The target was an N-acetyltransferase from Enterococcaceae, represented by a sequence that may cover only one domain. Its site comprised two helical stretches, the loop joining them and a few residues from more distant loops. The binder was a 77-residue minibinder. All structures were modeled rather than measured, so every effect on binding should be read as a prediction.

Target sequence: MIRPIKREDLATIAEINAIELGYSVPGEVVEKQFNTVISDSNHIVLVYVDDMNQEVLGYVHAEKYNTLYSDELLNVLGLAVTTKAHHRGIGKQLMQALEDKARARGIWSIRLNSGEERHEAHRFYEHIGYVSPKKQKKYFKDLRNKL

Starting binder: MREYTARERHFLDFVRFFREKGFSDLVVAKFYEAFRAGVGPIDLRGLLPYLSPEEREKLRQFIREEFLRWLAERARQ

At the outset, the binder's third helix lay across the target's helices, from Leu10 to Ile19 and from Gly27 to Glu31. Its first helix met target Ser24 to Glu28, and binder Ile42 and Leu44, in a loop, formed backbone hydrogen bonds with target Ser24 and Gly22. Each design was compared with the best so far, termed the parent.

The first design, F18A/F67Y, changed Phe18, which had no stable target contact, and Phe67, which rested against target Leu10, Ala11, Gly27 and Val30. It was likely an improvement and became the parent. Tyr67 preserved that packing and added a hydrogen bond to target Glu31. A hydroxyl plausibly suited this nonpolar patch with an acidic rim, although its effect could not be separated from that of F18A.

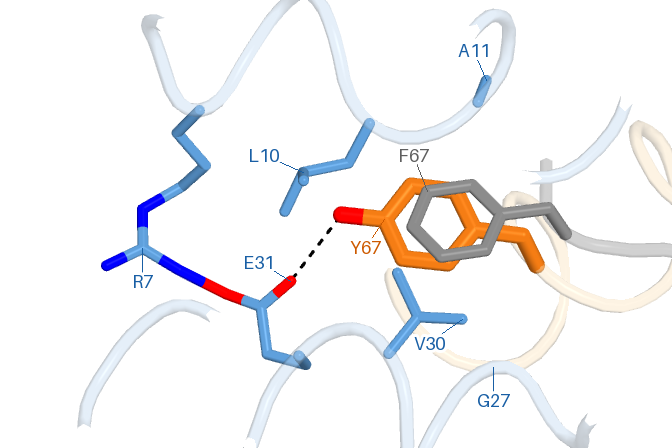
F67Y beside target Leu10, Ala11, Gly27, Val30 and Glu31, with the old side chain gray, the new one orange and target residues blue. Here and below, any dashes link polar atoms that lie close in one sampled model; a bond that most other predictions lack is treated as absent in the text.

E3R/Y4L altered two residues near the binder's N-terminus, neither in regular contact with the target. The variant showed no predicted gain or loss, and the parent stood. Arg3 and Leu4 also stayed clear of the target, which probably explained why even a charge reversal mattered so little.

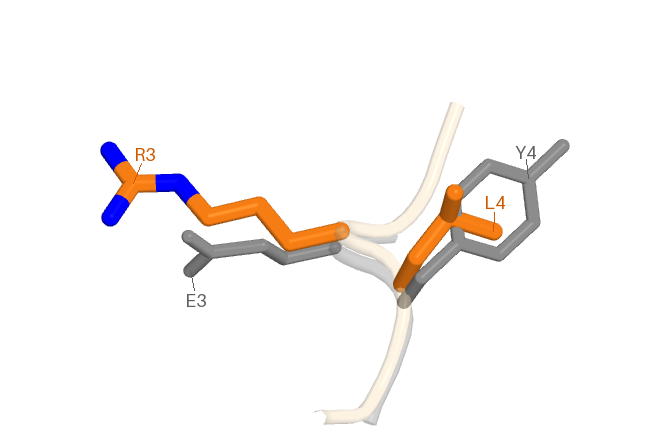
E3R/Y4L, with no target residue near enough to be drawn.

P41Y replaced a loop proline that lay against target Tyr23 and Val25. Applied to this binder, it was predicted to be detrimental. Tyr41 reached only Tyr23, while binder Leu44 lost target Ser24 and binder Glu66 lost target Pro26 and Gly27. The large ring may have disturbed the fit between the two loops.

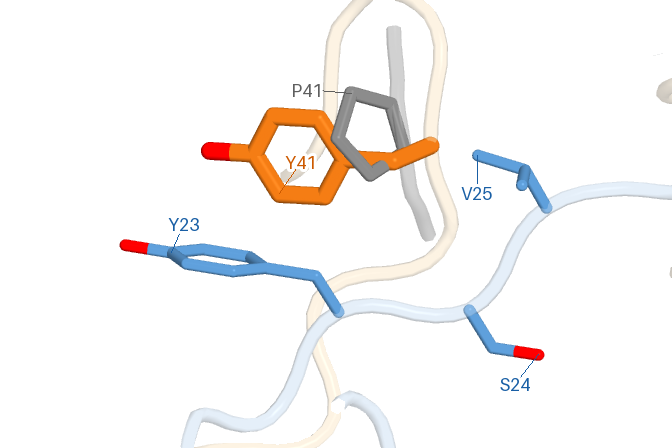
P41Y with target Tyr23, Ser24 and Val25.

In A6R/R9H, the original Ala6 sat against target Pro26, and Arg9 formed a salt bridge with target Glu28. The pair was likely a setback. His9 made no lasting contact, and Arg6 took over the salt bridge but left Pro26 and approached target Lys32. The design apparently relocated an existing ion pair at the cost of packing and some charge repulsion.

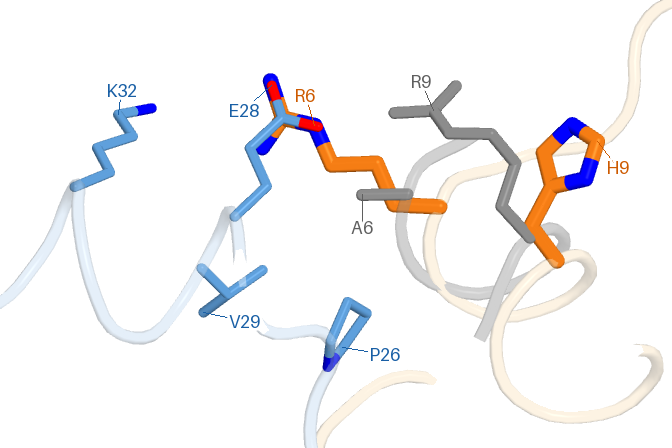
A6R/R9H with target Pro26, Glu28, Val29 and Lys32.

L44V/R60F changed Leu44, which contacted target Gly22 and Ser24, and Arg60, which lay along target Glu15. This variant was expected to bind less well and was dropped. Val44 retained the backbone bond to Gly22 but no longer reached Ser24. Phe60 moved onto target Ala18 and Ile19, and binder Leu59 lost its hold on Ile19. The ring may have displaced useful packing while removing a positive charge from an acidic surface.

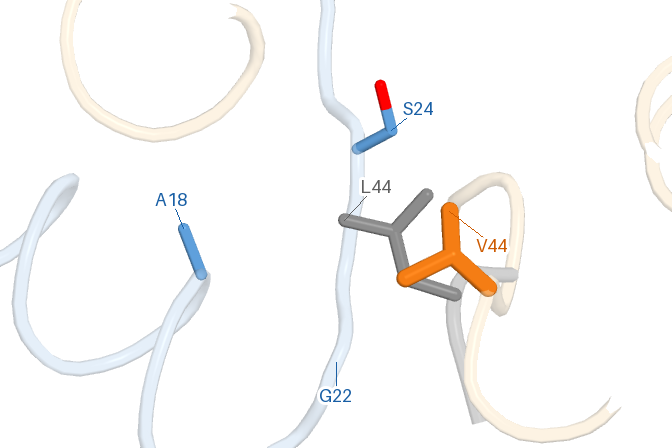
L44V with target Ala18, Gly22 and Ser24.

P41L/E66Y/Y67S/L68I altered Pro41, on target Tyr23 and Val25; Glu66, on target Pro26 and hydrogen-bonded to the Gly27 backbone; Tyr67, in its nonpolar patch; and Leu68, which grazed target Ala11. Together they were predicted to be severely detrimental. No reliable binding arrangement emerged, so new contacts could not be assigned. Removal of the ring at position 67 was one plausible cause.

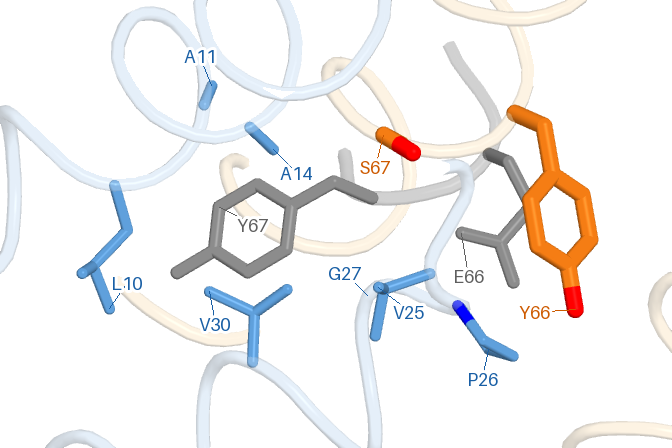
Y67S and E66Y with target Leu10, Ala11, Pro26, Gly27 and Val30.

R7Y/V39F replaced Arg7, which only brushed target Pro26, and Val39, which leaned on target Phe140 and Asp142. This was likely a step backward. Tyr7 settled against target Pro26 and Val29, but Phe39 found no steady partner and binder Arg9 lost its salt bridge to target Glu28. The added packing seemingly failed to repay those losses.

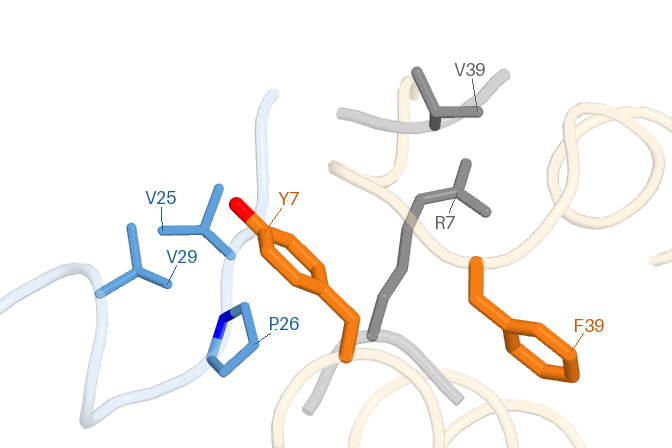
V39F and R7Y with target Val25, Pro26 and Val29, the old binder superimposed on the new pose.

R9H/L44Q/L48M/F62L changed Arg9, the partner of target Glu28, and Leu44, on target Gly22 and Ser24. It also changed Leu48, lightly touching target Ala18, Ile19 and Gly22, and Phe62, at the margin of target Ser24. The variant was predicted to bind far worse and was discarded. The complex could not be modeled with confidence. Losing the salt bridge and making position 44 polar may both have contributed.

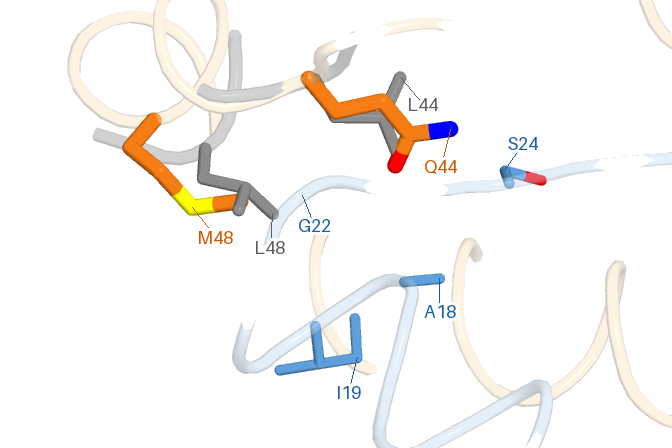
L44Q and L48M with target Ala18, Ile19, Gly22 and Ser24.

In F14L/P41G/Y50H/L71Q, Pro41 was the only original residue with substantial contacts, to target Tyr23 and Val25; Leu71 skimmed target Glu31, and Phe14 and Tyr50 had no steady partners. The set was predicted to be beneficial and became the parent. Gly41 and Gln71 made only glancing contacts, and Leu14 and His50 none that persisted. However, binder Arg45 gained packing and a hydrogen bond with target Tyr23, and binder Leu48 reached target Ile19, while binder Glu66 disengaged. Glycine may have let the loop settle more favorably, but no change was tested alone.

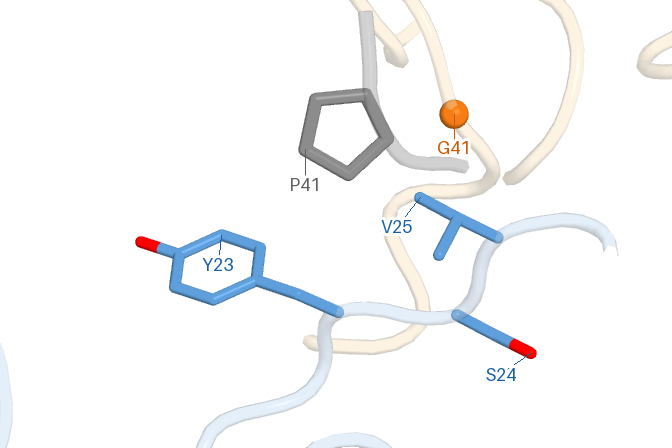
P41G with target Tyr23, Ser24 and Val25.

L59I/L68Y changed two third-helix leucines, which rested on target Ile19 and Ala11, respectively. It was likely a setback. Both replacements kept those partners, although binder Arg56 lost contact with Ile19. The contacts explained little, but a β-branched isoleucine may have suited the helix less well than leucine.

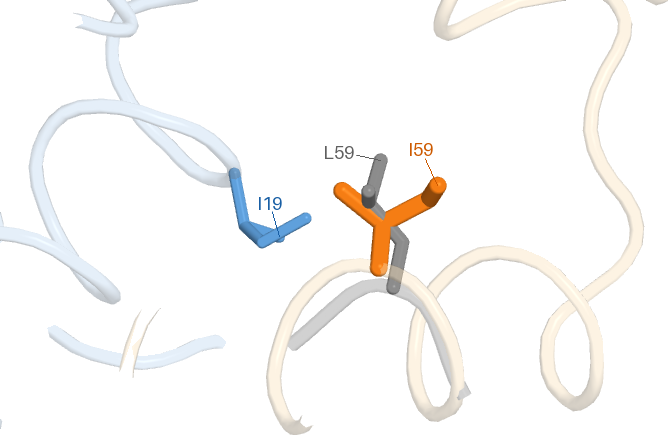
L59I with target Ile19.

E66N replaced a glutamate that by then had no stable target contact. The variant was predicted to bind better and was kept as the parent. Asn66 was similarly unengaged, but binder His10 regained a hydrogen bond to the backbone of target Val25. Removing a negative charge near an acidic target surface may have helped indirectly.

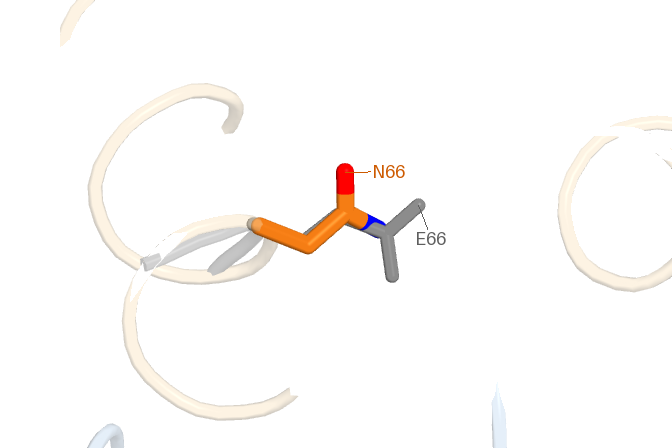
E66N, with no target residue within drawing distance.

L59I/I63F changed Leu59, on target Ile19, and Ile63, which fitted against target Ala14, Glu15 and Ala18. In this binder, the pair was predicted to be strongly detrimental. Ile59 scarcely reached Ile19, and Phe63 kept Ala18 but turned from Ala14 and Glu15 toward target Ser24. The ring was perhaps too bulky for close helix packing, though L59I might have shared responsibility.

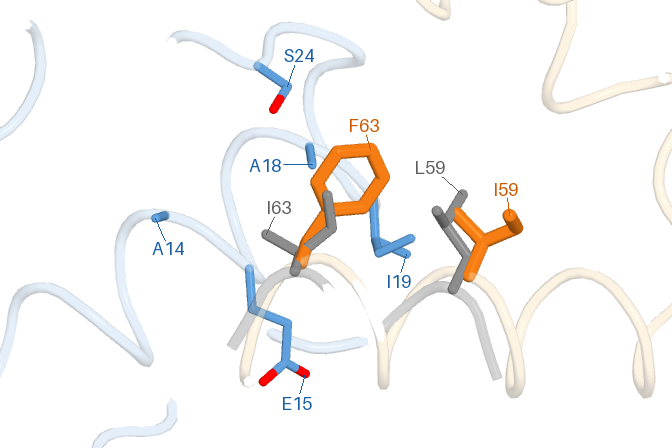
I63F and L59I with target Ala14, Glu15, Ala18, Ile19 and Ser24.

V39K/L48M replaced Val39, against target Phe140, and Leu48, against target Ile19. This was likely a major setback. Both contacts survived, but binder Arg60 lost its salt bridge to target Glu20 and its hydrogen bond to target Thr82, and binder His10 lost its bond to target Val25. The longer side chains may have shifted the binder enough to break polar interactions elsewhere.

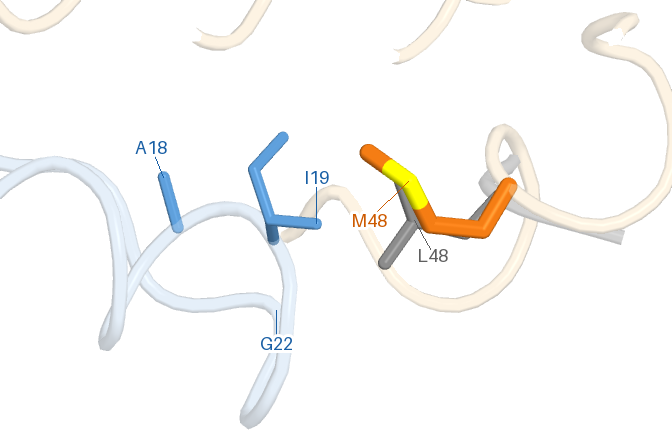
L48M with target Ala18, Ile19 and Gly22.

R36E/R64K changed Arg36, which lacked a steady partner, and Arg64, which hydrogen-bonded to target Thr12 and formed a salt bridge with target Glu15. The variant was expected to bind better and replaced the parent. Glu36 remained unengaged, and Lys64 exchanged the polar bonds for packing on target Ala11 and Glu15. Binder Arg60 gained a hydrogen bond to target Thr83, suggesting that the slimmer lysine may have made room for it, although R36E could also have contributed.

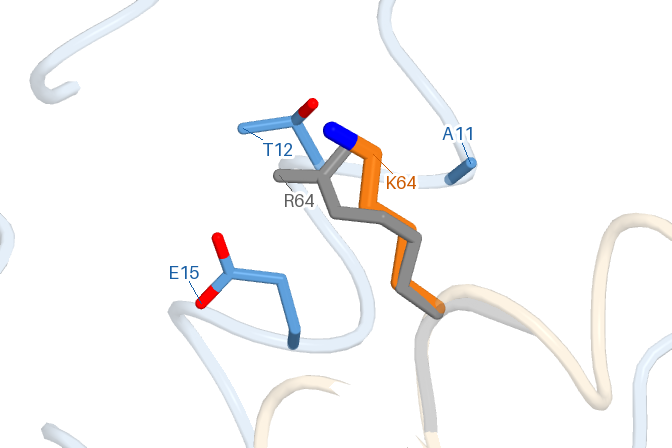
R64K with target Ala11, Thr12 and Glu15.

R45Y/R60H removed two extensively engaged arginines. Arg45 contacted target Gly22 and Tyr23 and paired with target Glu117, despite lying near target Arg118; Arg60 bridged target Glu15 and Glu20 and hydrogen-bonded to Thr82 and Thr83. The double change was predicted to be highly detrimental. Tyr45 merely rested on Glu117 and Arg118, while His60 retained only target Glu15 and Ile19. The salt bridges of both arginines disappeared, probably because neither replacement offered the same charge and reach.

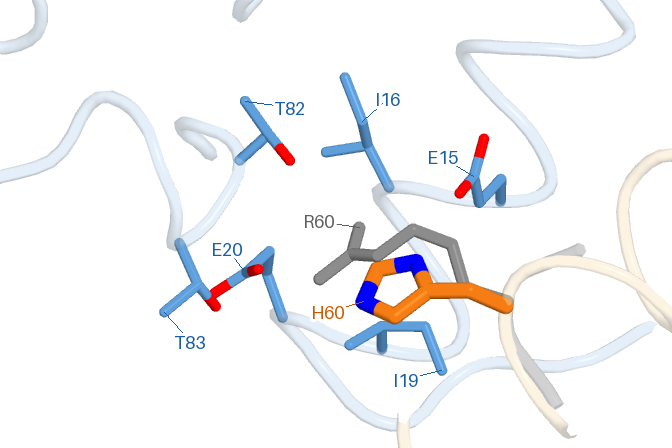
R60H with target Glu15, Ile19, Glu20, Thr82 and Thr83.

H10F/G41S/Y67M/R74Y changed His10, hydrogen-bonded to target Ser24 and Val25; Gly41, just touching the same residues; Tyr67, on its nonpolar patch; and the unengaged Arg74. It was likely a step backward. Met67 covered the same patch, Ser41 remained marginal and Tyr74 found no partner. Phe10 lay along the target loop but could not hydrogen-bond to it, a plausible cost, and binder Arg60 also lost target Thr83.

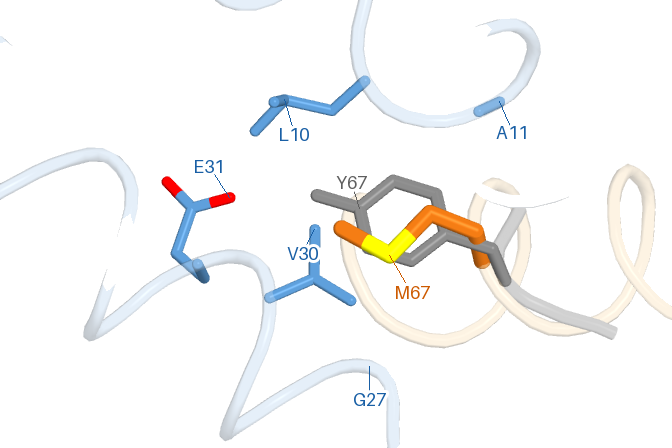
Y67M with target Leu10, Ala11, Gly27, Val30 and Glu31.

A6V enlarged an alanine nestled against target Pro26 and Glu28. The variant was predicted to bind worse and was dropped. Val6 touched only Pro26. As with the earlier arginine, a larger residue held just one of these partners, suggesting that space here was tight.

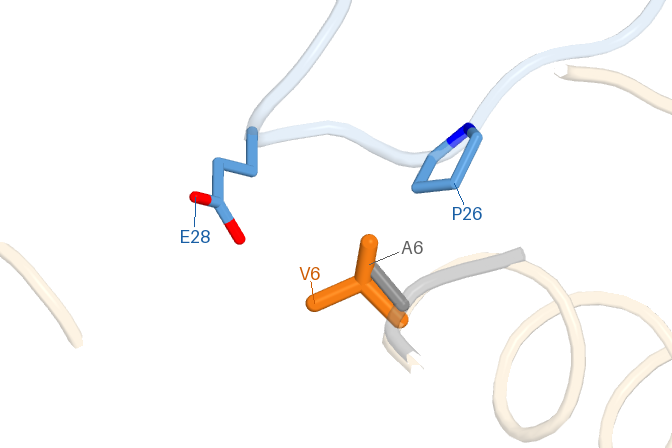
A6V with target Pro26 and Glu28.

V39E/K64R changed Val39, on target Phe140, and Lys64, on target Ala11 and Glu15. Applied to this parent, it was predicted to be detrimental. Glu39 kept Phe140 and added a salt bridge to target Lys138, and Arg64 recovered its bonds to target Thr12 and Glu15. Binder Arg60, however, lost target Thr83, again consistent with competition between the neighboring arginines. More salt bridges did not ensure better predicted binding.

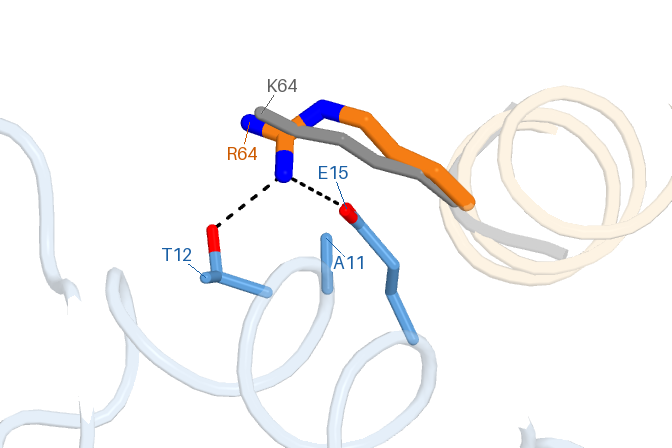
K64R with target Ala11, Thr12 and Glu15.

The best design overall was therefore the one produced by R36E/R64K, carrying F14L/F18A/R36E/P41G/Y50H/R64K/E66N/F67Y/L71Q. It was predicted to bind far better than the starting binder, with a confidently modeled interface.

Final binder: MREYTARERHFLDLVRFAREKGFSDLVVAKFYEAFEAGVGGIDLRGLLPHLSPEEREKLRQFIKENYLRWQAERARQ

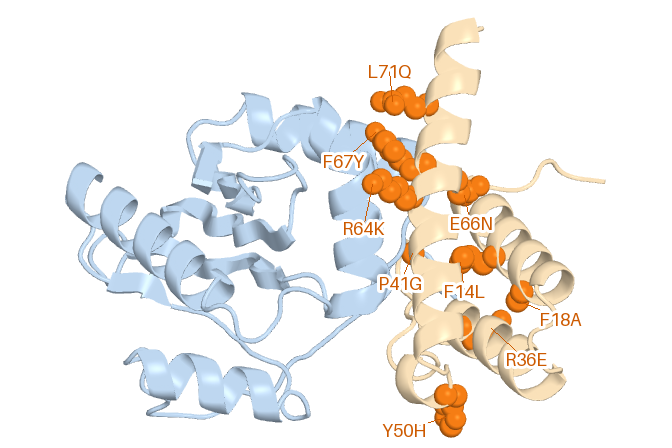
The final complex, with the target pale blue, the binder pale orange and side chains differing from the start shown as orange spheres.

Overall, the predictions favored a closely fitted nonpolar core, although most changes were tested only in combination. Binder Ile63 lay on target Ala14 and Ala18, Leu48 and Leu59 on target Ile19, and Tyr67 on target Leu10, Ala11, Gly27 and Val30, with Trp70 alongside. The target loop was held by the backbone of binder Ile42 and Leu44 and by the hydrogen-bonding side chain of His10. Long, positive side chains suited the acidic surroundings: binder Arg9 for target Glu28, Arg45 for Glu117, and Arg60 for Glu15 and Glu20.

The favored binder also had small residues at positions 6 and 41, valine at 39, lysine at 64 and a neutral residue at 66. The predictions argued against added bulk at 6, 41 or 63, aromatic or charged residues at 39, replacing the leucines at 44, 48 and 59, and giving up the polar contacts of His10 and the interface arginines at 9, 45 and 60.